User: What surface of the Tox-URI2 domain-containing protein does this antibody Fv cover?

Target: MLRQRSKIRVSLDDKPAEGYSLRDSETGEVQKYGETTRGERRFGTQKRYSKKYMKENKVDYQKEATGTKKEMHEWQHQKIREYKKVNGRRPPKNKNDY

Starting binder: VH: QVQLQQPGTDLVKPGASVKLSCKASGYSFTIYIMHWVKQRPGQGLEWIGNINPGRGKTNQNEKFKNKATLTVDKSSSTAYMHLSSLTSEDSAVYYCAILPYPPSYWGQGTTLTVSS VL: DIVMTQSQKFMSTSVGDRVSVTCKASQNSKKRIAWYQQKPGQSPKALIYSASTRRSGVPDRFTGSGSGTDFTLTISDVQSEDLTEYFCEQVKRRRRTFGGGTKLEIK

Modelled complex:
Amino acid sequence: MLRQRSKIRVSLDDKPAEGYSLRDSETGEVQKYGETTRGERRFGTQKRYSKKYMKENKVDYQKEATGTKKEMHEWQHQKIREYKKVNGRRPPKNKNDY
Amino acid sequence: QVQLQQPGTDLVKPGASVKLSCKASGYSFTIYIMHWVKQRPGQGLEWIGNINPGRGKTNQNEKFKNKATLTVDKSSSTAYMHLSSLTSEDSAVYYCAILPYPPSYWGQGTTLTVSS
Amino acid sequence: DIVMTQSQKFMSTSVGDRVSVTCKASQNSKKRIAWYQQKPGQSPKALIYSASTRRSGVPDRFTGSGSGTDFTLTISDVQSEDLTEYFCEQVKRRRRTFGGGTKLEIK
Repeated sequence: MLRQRSKIRVSLDDKPAEGYSLRDSETGEVQKYGETTRGERRFGTQKRYSKKYMKENKVDYQKEATGTKKEMHEWQHQKIREYKKVNGRRPPKNKNDY
Repeated sequence: QVQLQQPGTDLVKPGASVKLSCKASGYSFTIYIMHWVKQRPGQGLEWIGNINPGRGKTNQNEKFKNKATLTVDKSSSTAYMHLSSLTSEDSAVYYCAILPYPPSYWGQGTTLTVSS
Repeated sequence: DIVMTQSQKFMSTSVGDRVSVTCKASQNSKKRIAWYQQKPGQSPKALIYSASTRRSGVPDRFTGSGSGTDFTLTISDVQSEDLTEYFCEQVKRRRRTFGGGTKLEIK
């Protein structure tokens, strides 16, 4: 079965997106790098995670970058790899390097 | 590898101000919170405050709220601490450090001498 | 702020001994405590994080223990290079605090 080529992007690649980190609410340590096309709520607050999720996981959302979906996917990959290089492991809440 | 580069010494007069620098390299500057720590000769470590380089948000020890101002320049990957109204009590070694679990990286410190 | 107290400023010991440095937190800090060694003229060096996890390259004679408010750094088979100063730090809060330090001296 042919796998979809990893560099092929669907029609959403040019959509606006933002890159973010989730950080420990107490220490500020990075727990995850992510990207999203969901935009922002009124007054610029994030739409990716519920307040319940953020509270239960004791994380804060930090907007880190903006760009297209393609750019933020590449940004996310770069941040995870940089974190892994420095720390010897992925951020605790990132499931893979991509 | 991760390096935090600080000037080795700085000599200033009482009443003046100084801006201490900490240049980060070997990692993406916004990954870690940058901390500043004071150590007077023969004394322990005293946490001054920190700054989130991505947001510019600071947290400071109340003792230093009117003494130290923390800033960053993301384009040069450099953190700064501005110390005002200097007195002899400000003579100390000042460290910049990344203090998460792990890693922990410290600059070599800047020895600030406040003397007439 | 969480106040970190190291009640003994100085401790005397001998090479080959077992010594324990204590640190008390004013509030429950779970296991979010780090221990540092500082030799004269040098920046601090992290030894232990998460109260008991030894950092890579740190000799196994250094052992951290404790949870909540009472924490201990134990050095077994003390070596001459261990006769220096040790600090605890709470890393539970964004506003970090250090203990006052404990200097190990030759008996």

Model: It covers an acidic loop and adjoining strand from R23 to E29, a strand carrying D60 and Q62, and a helix face from K79 to N87. All structures and effects here are computed predictions, not measurements. H: and L: mark the binder's heavy and light chains, and target residues have no prefix. Numbering is sequential along each chain.

User: How would H:I31V/H:P100L/H:P102L change engagement with the target?

Model: It weakens predicted engagement. Originally, H:I31 in CDR-H1 hydrogen-bonds to R23 through its backbone, while the CDR-H3 prolines only graze the target. The mutant cannot be placed reliably. Losing the prolines may loosen their loop, but no single change can be blamed.

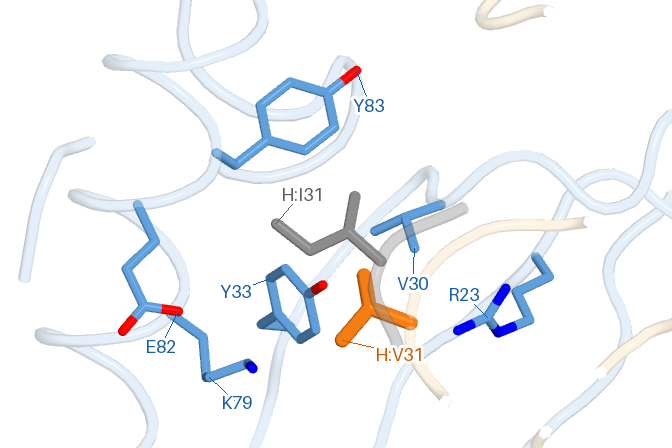
H:I31V, with the old side chain gray, the new one orange, and target residues including R23, E82 and Y83 blue. In every panel, a dashed line is a polar contact in that particular model; some don't hold up in repeat predictions, and the text doesn't count them.

User: Is H:I33T/H:Y101I worth pursuing for binding?

Model: No, it is predicted to bind worse. H:I33 in CDR-H1 rests on G28, and H:Y101 in CDR-H3 meets E29 through packing and a backbone hydrogen bond. Smaller side chains may cover this loop less well, though the mutant's placement is uncertain.

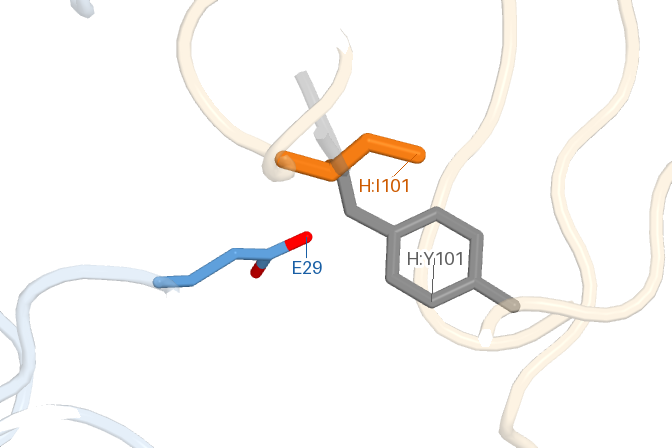
H:Y101I beside target E29.

User: What consequence does L:K92Y have for binding?

Model: Predicted binding becomes much stronger, making this the running best. The CDR-L3 lysine skims E26 and T27, and tyrosine skims only E26, so local contacts don't explain the gain. Elsewhere, H:Y27 gains contact with V86 and H:S28 with E82, while L:R93 loses its salt bridge to E26. The whole Fv may settle differently.

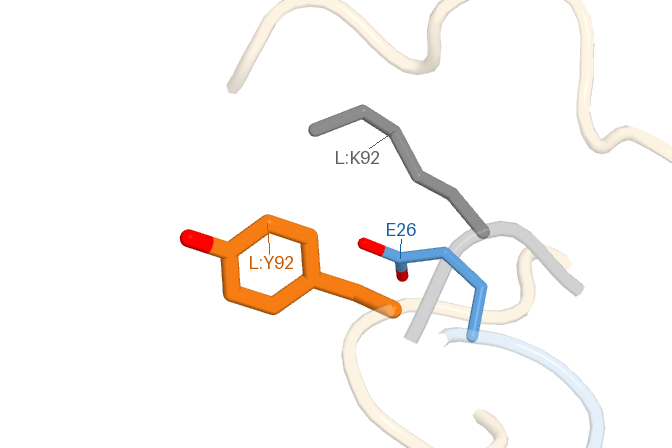
L:K92Y near target E26, with the old binder laid onto the new pose.

User: Does adding H:T30E/H:I31T/H:I33L favour or disfavour binding?

Model: It disfavours predicted binding. In CDR-H1, H:T30E gives up a hydrogen bond to K79 and brings negative charge near E64, which may repel it. H:T31 keeps the backbone bond to R23 but lacks isoleucine's packing against E82 and Y83, and H:L33 hardly reaches G28.

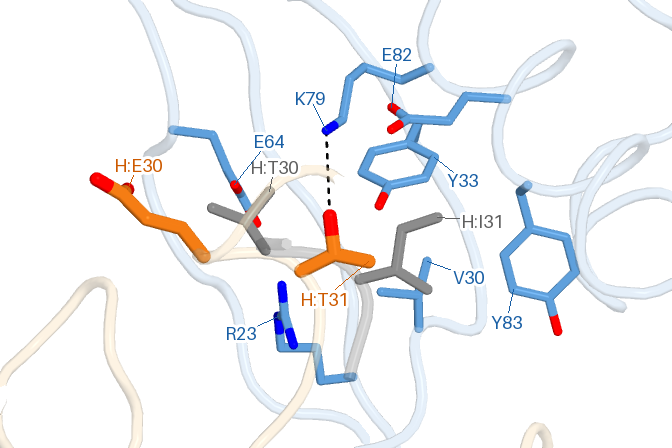
H:I31T and H:T30E among target R23, E64, K79, E82 and Y83.

User: How would H:I31W/H:R55E/H:Y101H alter engagement?

Model: It greatly weakens modelled engagement. Tryptophan lies against E82 and V86 instead of E82 and Y83, while histidine loosens tyrosine's contact with T27. Position H:55 in CDR-H2 still touches Q62. H:Y27 and H:S28 lose their recently gained contacts, suggesting a disturbed fit along the helix.

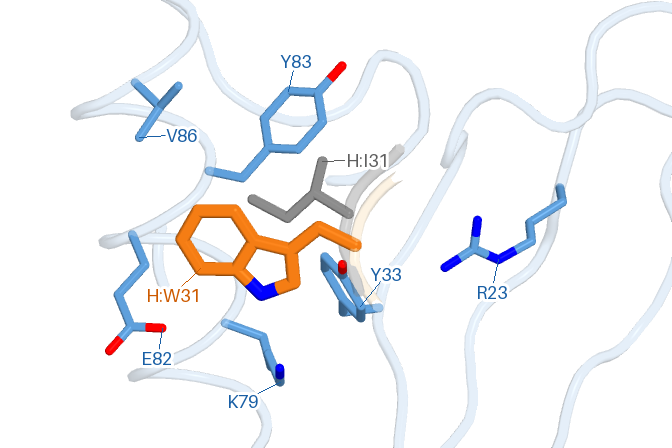
H:I31W with target R23, E82, Y83 and V86.

User: Is H:I33Y/H:N52Q worth taking further?

Model: No, it is expected to bind far worse. Tyrosine still covers G28, and the CDR-H2 glutamine keeps the hydrogen bond to Q62 and adds packing. However, H:Y27 loses its packing against V86, as does L:R94 against E26. The larger residues may preserve local contacts at the expense of distant ones.

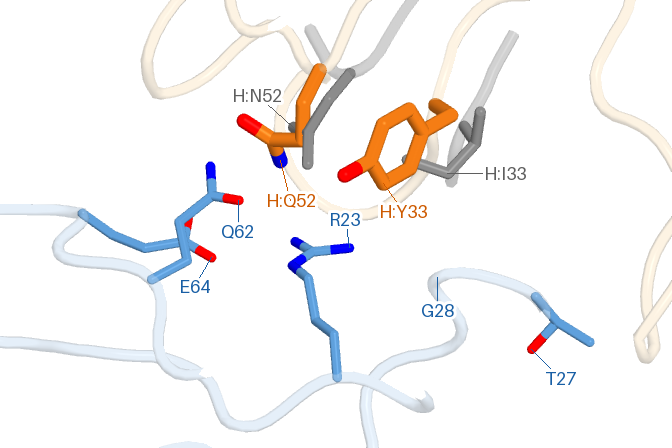
H:N52Q and H:I33Y with target T27, G28 and Q62.

User: What does H:P102N/L:R94V/L:R96L do to binding?

Model: Computed binding becomes much weaker, with no dependable placement. In the running best, H:P102 rests against E29 and L:R96 brushes T27. L:R94 in CDR-L3 hydrogen-bonds to the backbone from D24 to E26 and forms a salt bridge with D60. Valine cannot replace that charged side chain, a plausible but unisolated cause.

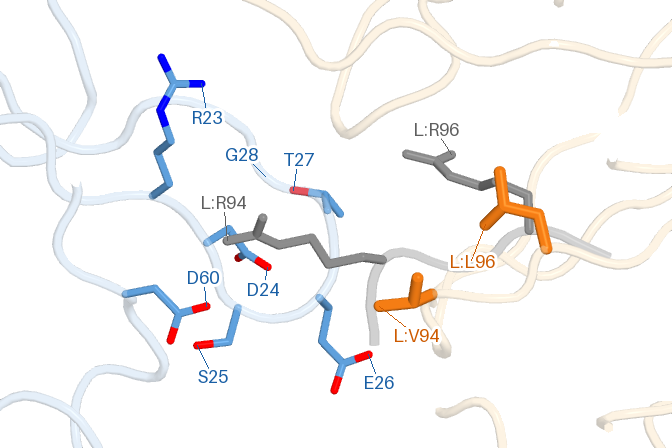
L:R94V and L:R96L laid onto the earlier design's pose, near target D24, E26, T27 and D60.

User: Comment on whether H:I31R/H:I33L favours binding.

Model: It strongly disfavours predicted binding. The isoleucines sit against E82, Y83 and G28, and their replacements' contacts cannot be established. Arginine might seem suited to E82, but its long, charged side chain may fit poorly where isoleucine packs.

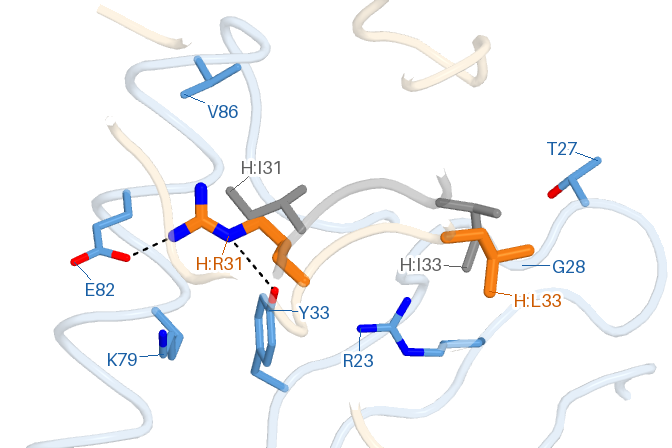
H:I31R and H:I33L with target R23, G28, K79 and E82.

User: How would H:G54V/H:P100E affect engagement?

Model: It strengthens predicted engagement, and both changes join the running best. Glycine in CDR-H2 scarcely meets Q62, whereas valine lies against Q62 and E64, probably filling space along the strand. In CDR-H3, glutamate reaches E29 where proline has no steady contact, although this brings like charges together. Their separate contributions are unclear from this mutant.

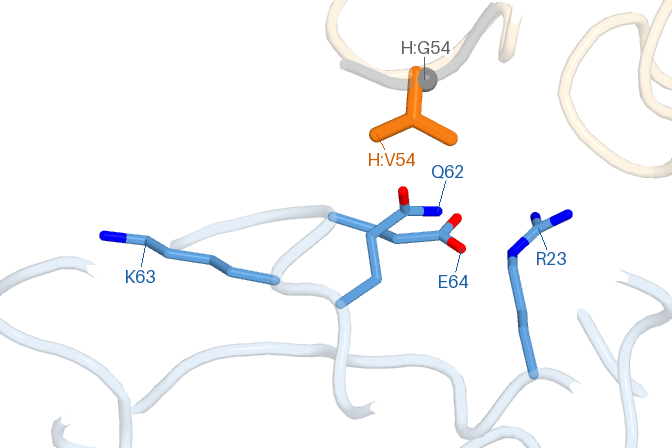
H:G54V beside target Q62, K63 and E64.

User: Is H:S28L/H:I31H/H:R55K worth pursuing?

Model: No, it is predicted to bind far worse, and its position is unresolved. Beforehand, H:S28 hydrogen-bonds to K79 and E82, H:I31 contacts E82 and Y83, and H:R55 pairs with E40. Leucine's side chain cannot make serine's bonds, which may contribute.

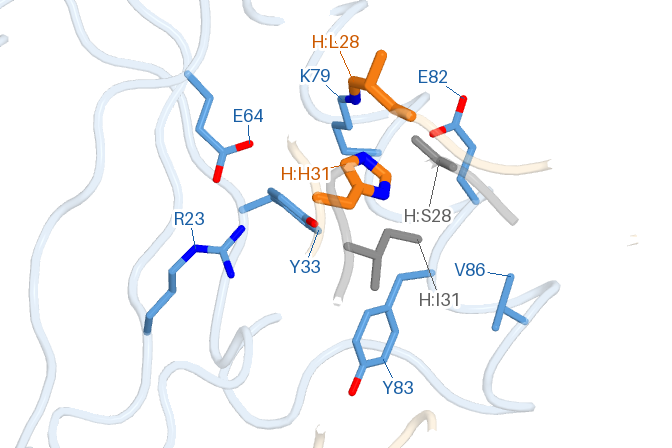
H:I31H and H:S28L with target R23, K79, E82 and Y83.

User: What consequence does H:I33L have alone?

Model: Modelled binding becomes weaker. Isoleucine sits against G28, while leucine only grazes R23, T27 and G28, and L:R94 also loses its G28 packing. These isomers are similarly hydrophobic, so shape probably matters against the backbone that glycine leaves exposed.

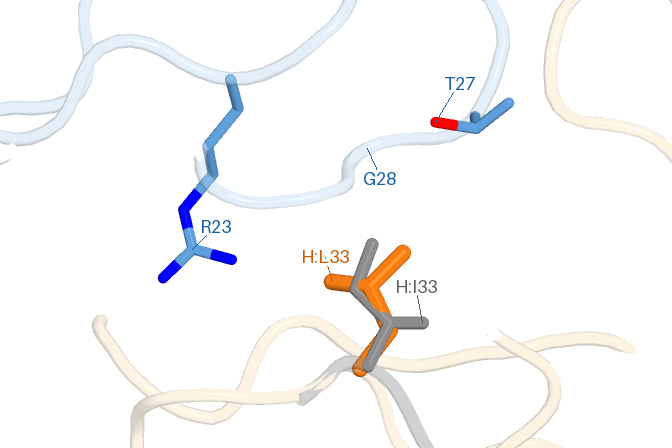
H:I33L beside target R23, T27 and G28.

User: Does H:T30L/H:E100Y/L:R32K favour or disfavour binding?

Model: It disfavours computed binding. Tyrosine removes the like-charge pairing with E29 and hydrogen-bonds to the G28 backbone, but H:Y101 loses its backbone bond to E29. Leucine forfeits threonine's bond to K79. In CDR-L1, lysine keeps the D24 salt bridge without arginine's packing against E26. The losses apparently outweigh the gains.

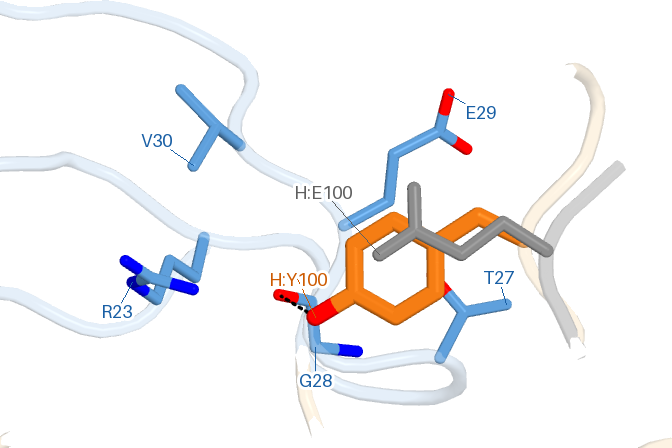
H:E100Y with target T27, G28 and E29.

User: How would H:S28D/H:I33F/H:Y101T change engagement?

Model: It strengthens predicted engagement, and all three changes enter the running best. Aspartate trades serine's hydrogen bonds to K79 and E82 for a salt bridge with K79. Phenylalanine still covers G28, and threonine adds a hydrogen bond to E29 while keeping the backbone one. Each is chemically plausible, but none earns the credit alone.

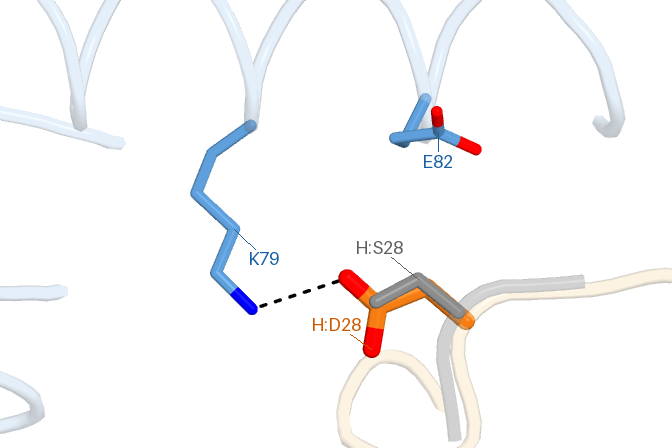
H:S28D beside target K79 and E82.

User: Is H:D28S/H:Y32F worth pursuing?

Model: Not for binding, which is predicted to be about the same, so the running best stays. Serine exchanges the salt bridge for its earlier bonds to K79 and E82. In CDR-H1, phenylalanine loses tyrosine's hydrogen bond to N87 but lies against V86 and N87. Both changes may be tolerated, or their effects may cancel.

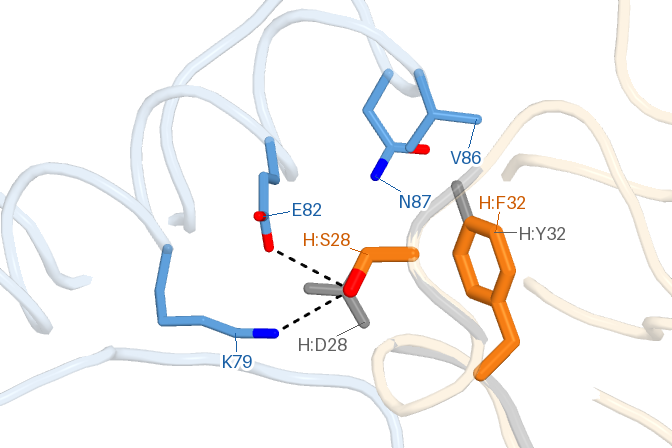
H:D28S and H:Y32F with target K79, E82, V86 and N87.

User: What happens to binding with H:I31F/H:F33Q/L:R94L?

Model: Predicted binding becomes much weaker, and no trustworthy arrangement emerges. The replaced residues pack against Y83, G28 and E26 respectively, and L:R94 also pairs with D60. Disturbing helix, loop and strand contacts together probably removes too much support.

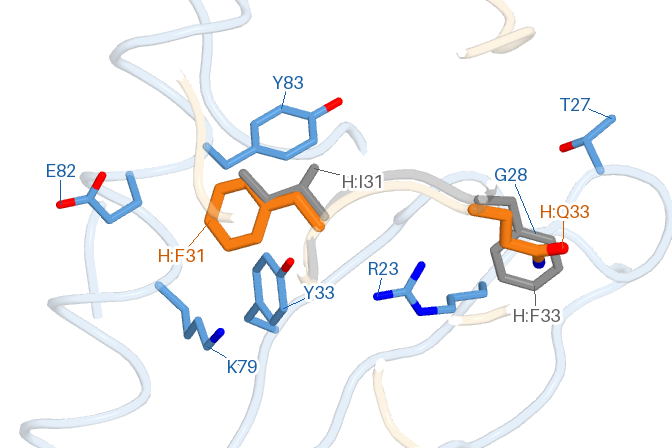
H:I31F and H:F33Q laid onto the earlier design's pose, near target R23, G28 and Y83.

User: Comment on whether H:V54G favours binding.

Model: It strongly disfavours predicted binding. Glycine removes the side chain resting on Q62 and E64, and the binder can no longer be placed reliably. This isolates valine's importance in the running best, perhaps through both packing and a stiffer CDR-H2.

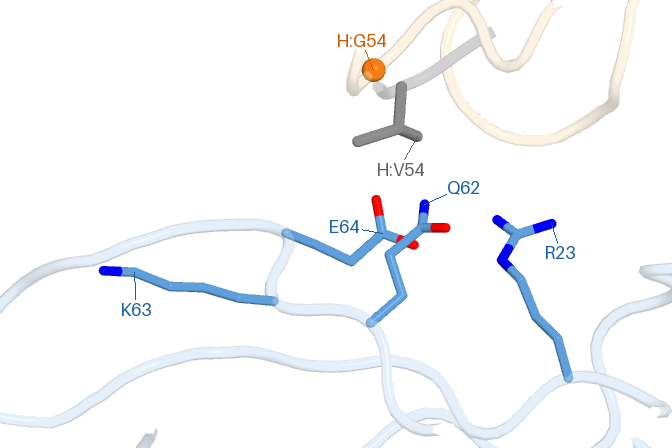
H:V54G beside target Q62, K63 and E64.

User: Which design is best overall, and what does this target want?

Model: The best carries H:S28D/H:I33F/H:G54V/H:P100E/H:Y101T/L:K92Y and is predicted to bind far better than the start.

Final binder: VH: QVQLQQPGTDLVKPGASVKLSCKASGYDFTIYFMHWVKQRPGQGLEWIGNINPVRGKTNQNEKFKNKATLTVDKSSSTAYMHLSSLTSEDSAVYYCAILETPPSYWGQGTTLTVSS VL: DIVMTQSQKFMSTSVGDRVSVTCKASQNSKKRIAWYQQKPGQSPKALIYSASTRRSGVPDRFTGSGSGTDFTLTISDVQSEDLTEYFCEQVYRRRRTFGGGTKLEIK

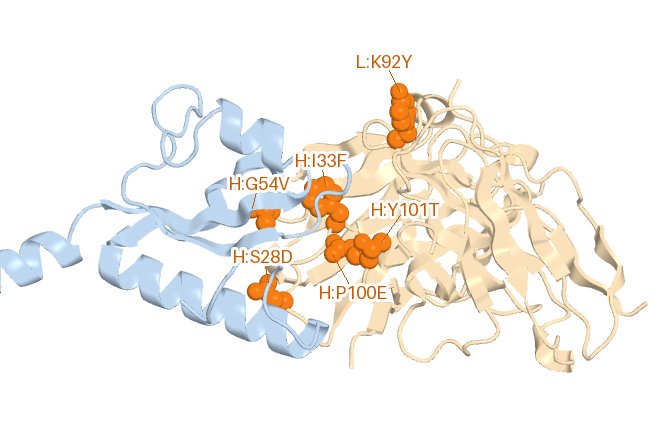
The final complex, with the target pale blue, the binder pale orange and side chains that differ from the start as orange spheres.

The predictions most clearly favour valine at H:54, a compact hydrophobic group against Q62 and E64, and tyrosine at L:92, despite its slight contact. Single changes support both.

Along the acidic loop, they favour keeping arginine at L:94 for the target backbone and D60, and at L:32 for D24. G28 accepts isoleucine or phenylalanine at H:33, and threonine at H:101 offers E29 a hydrogen bond. Along the helix, they favour small polar residues at H:28 and H:30 for K79, isoleucine at H:31 against Y83, and an aromatic ring at H:32 against V86. These preferences rest mostly on combined changes.

The predictions argue against glycine at H:54 and leucine at H:33. Every mutant replacing H:T30, H:I31 or L:R94 also fares worse, though always alongside other changes.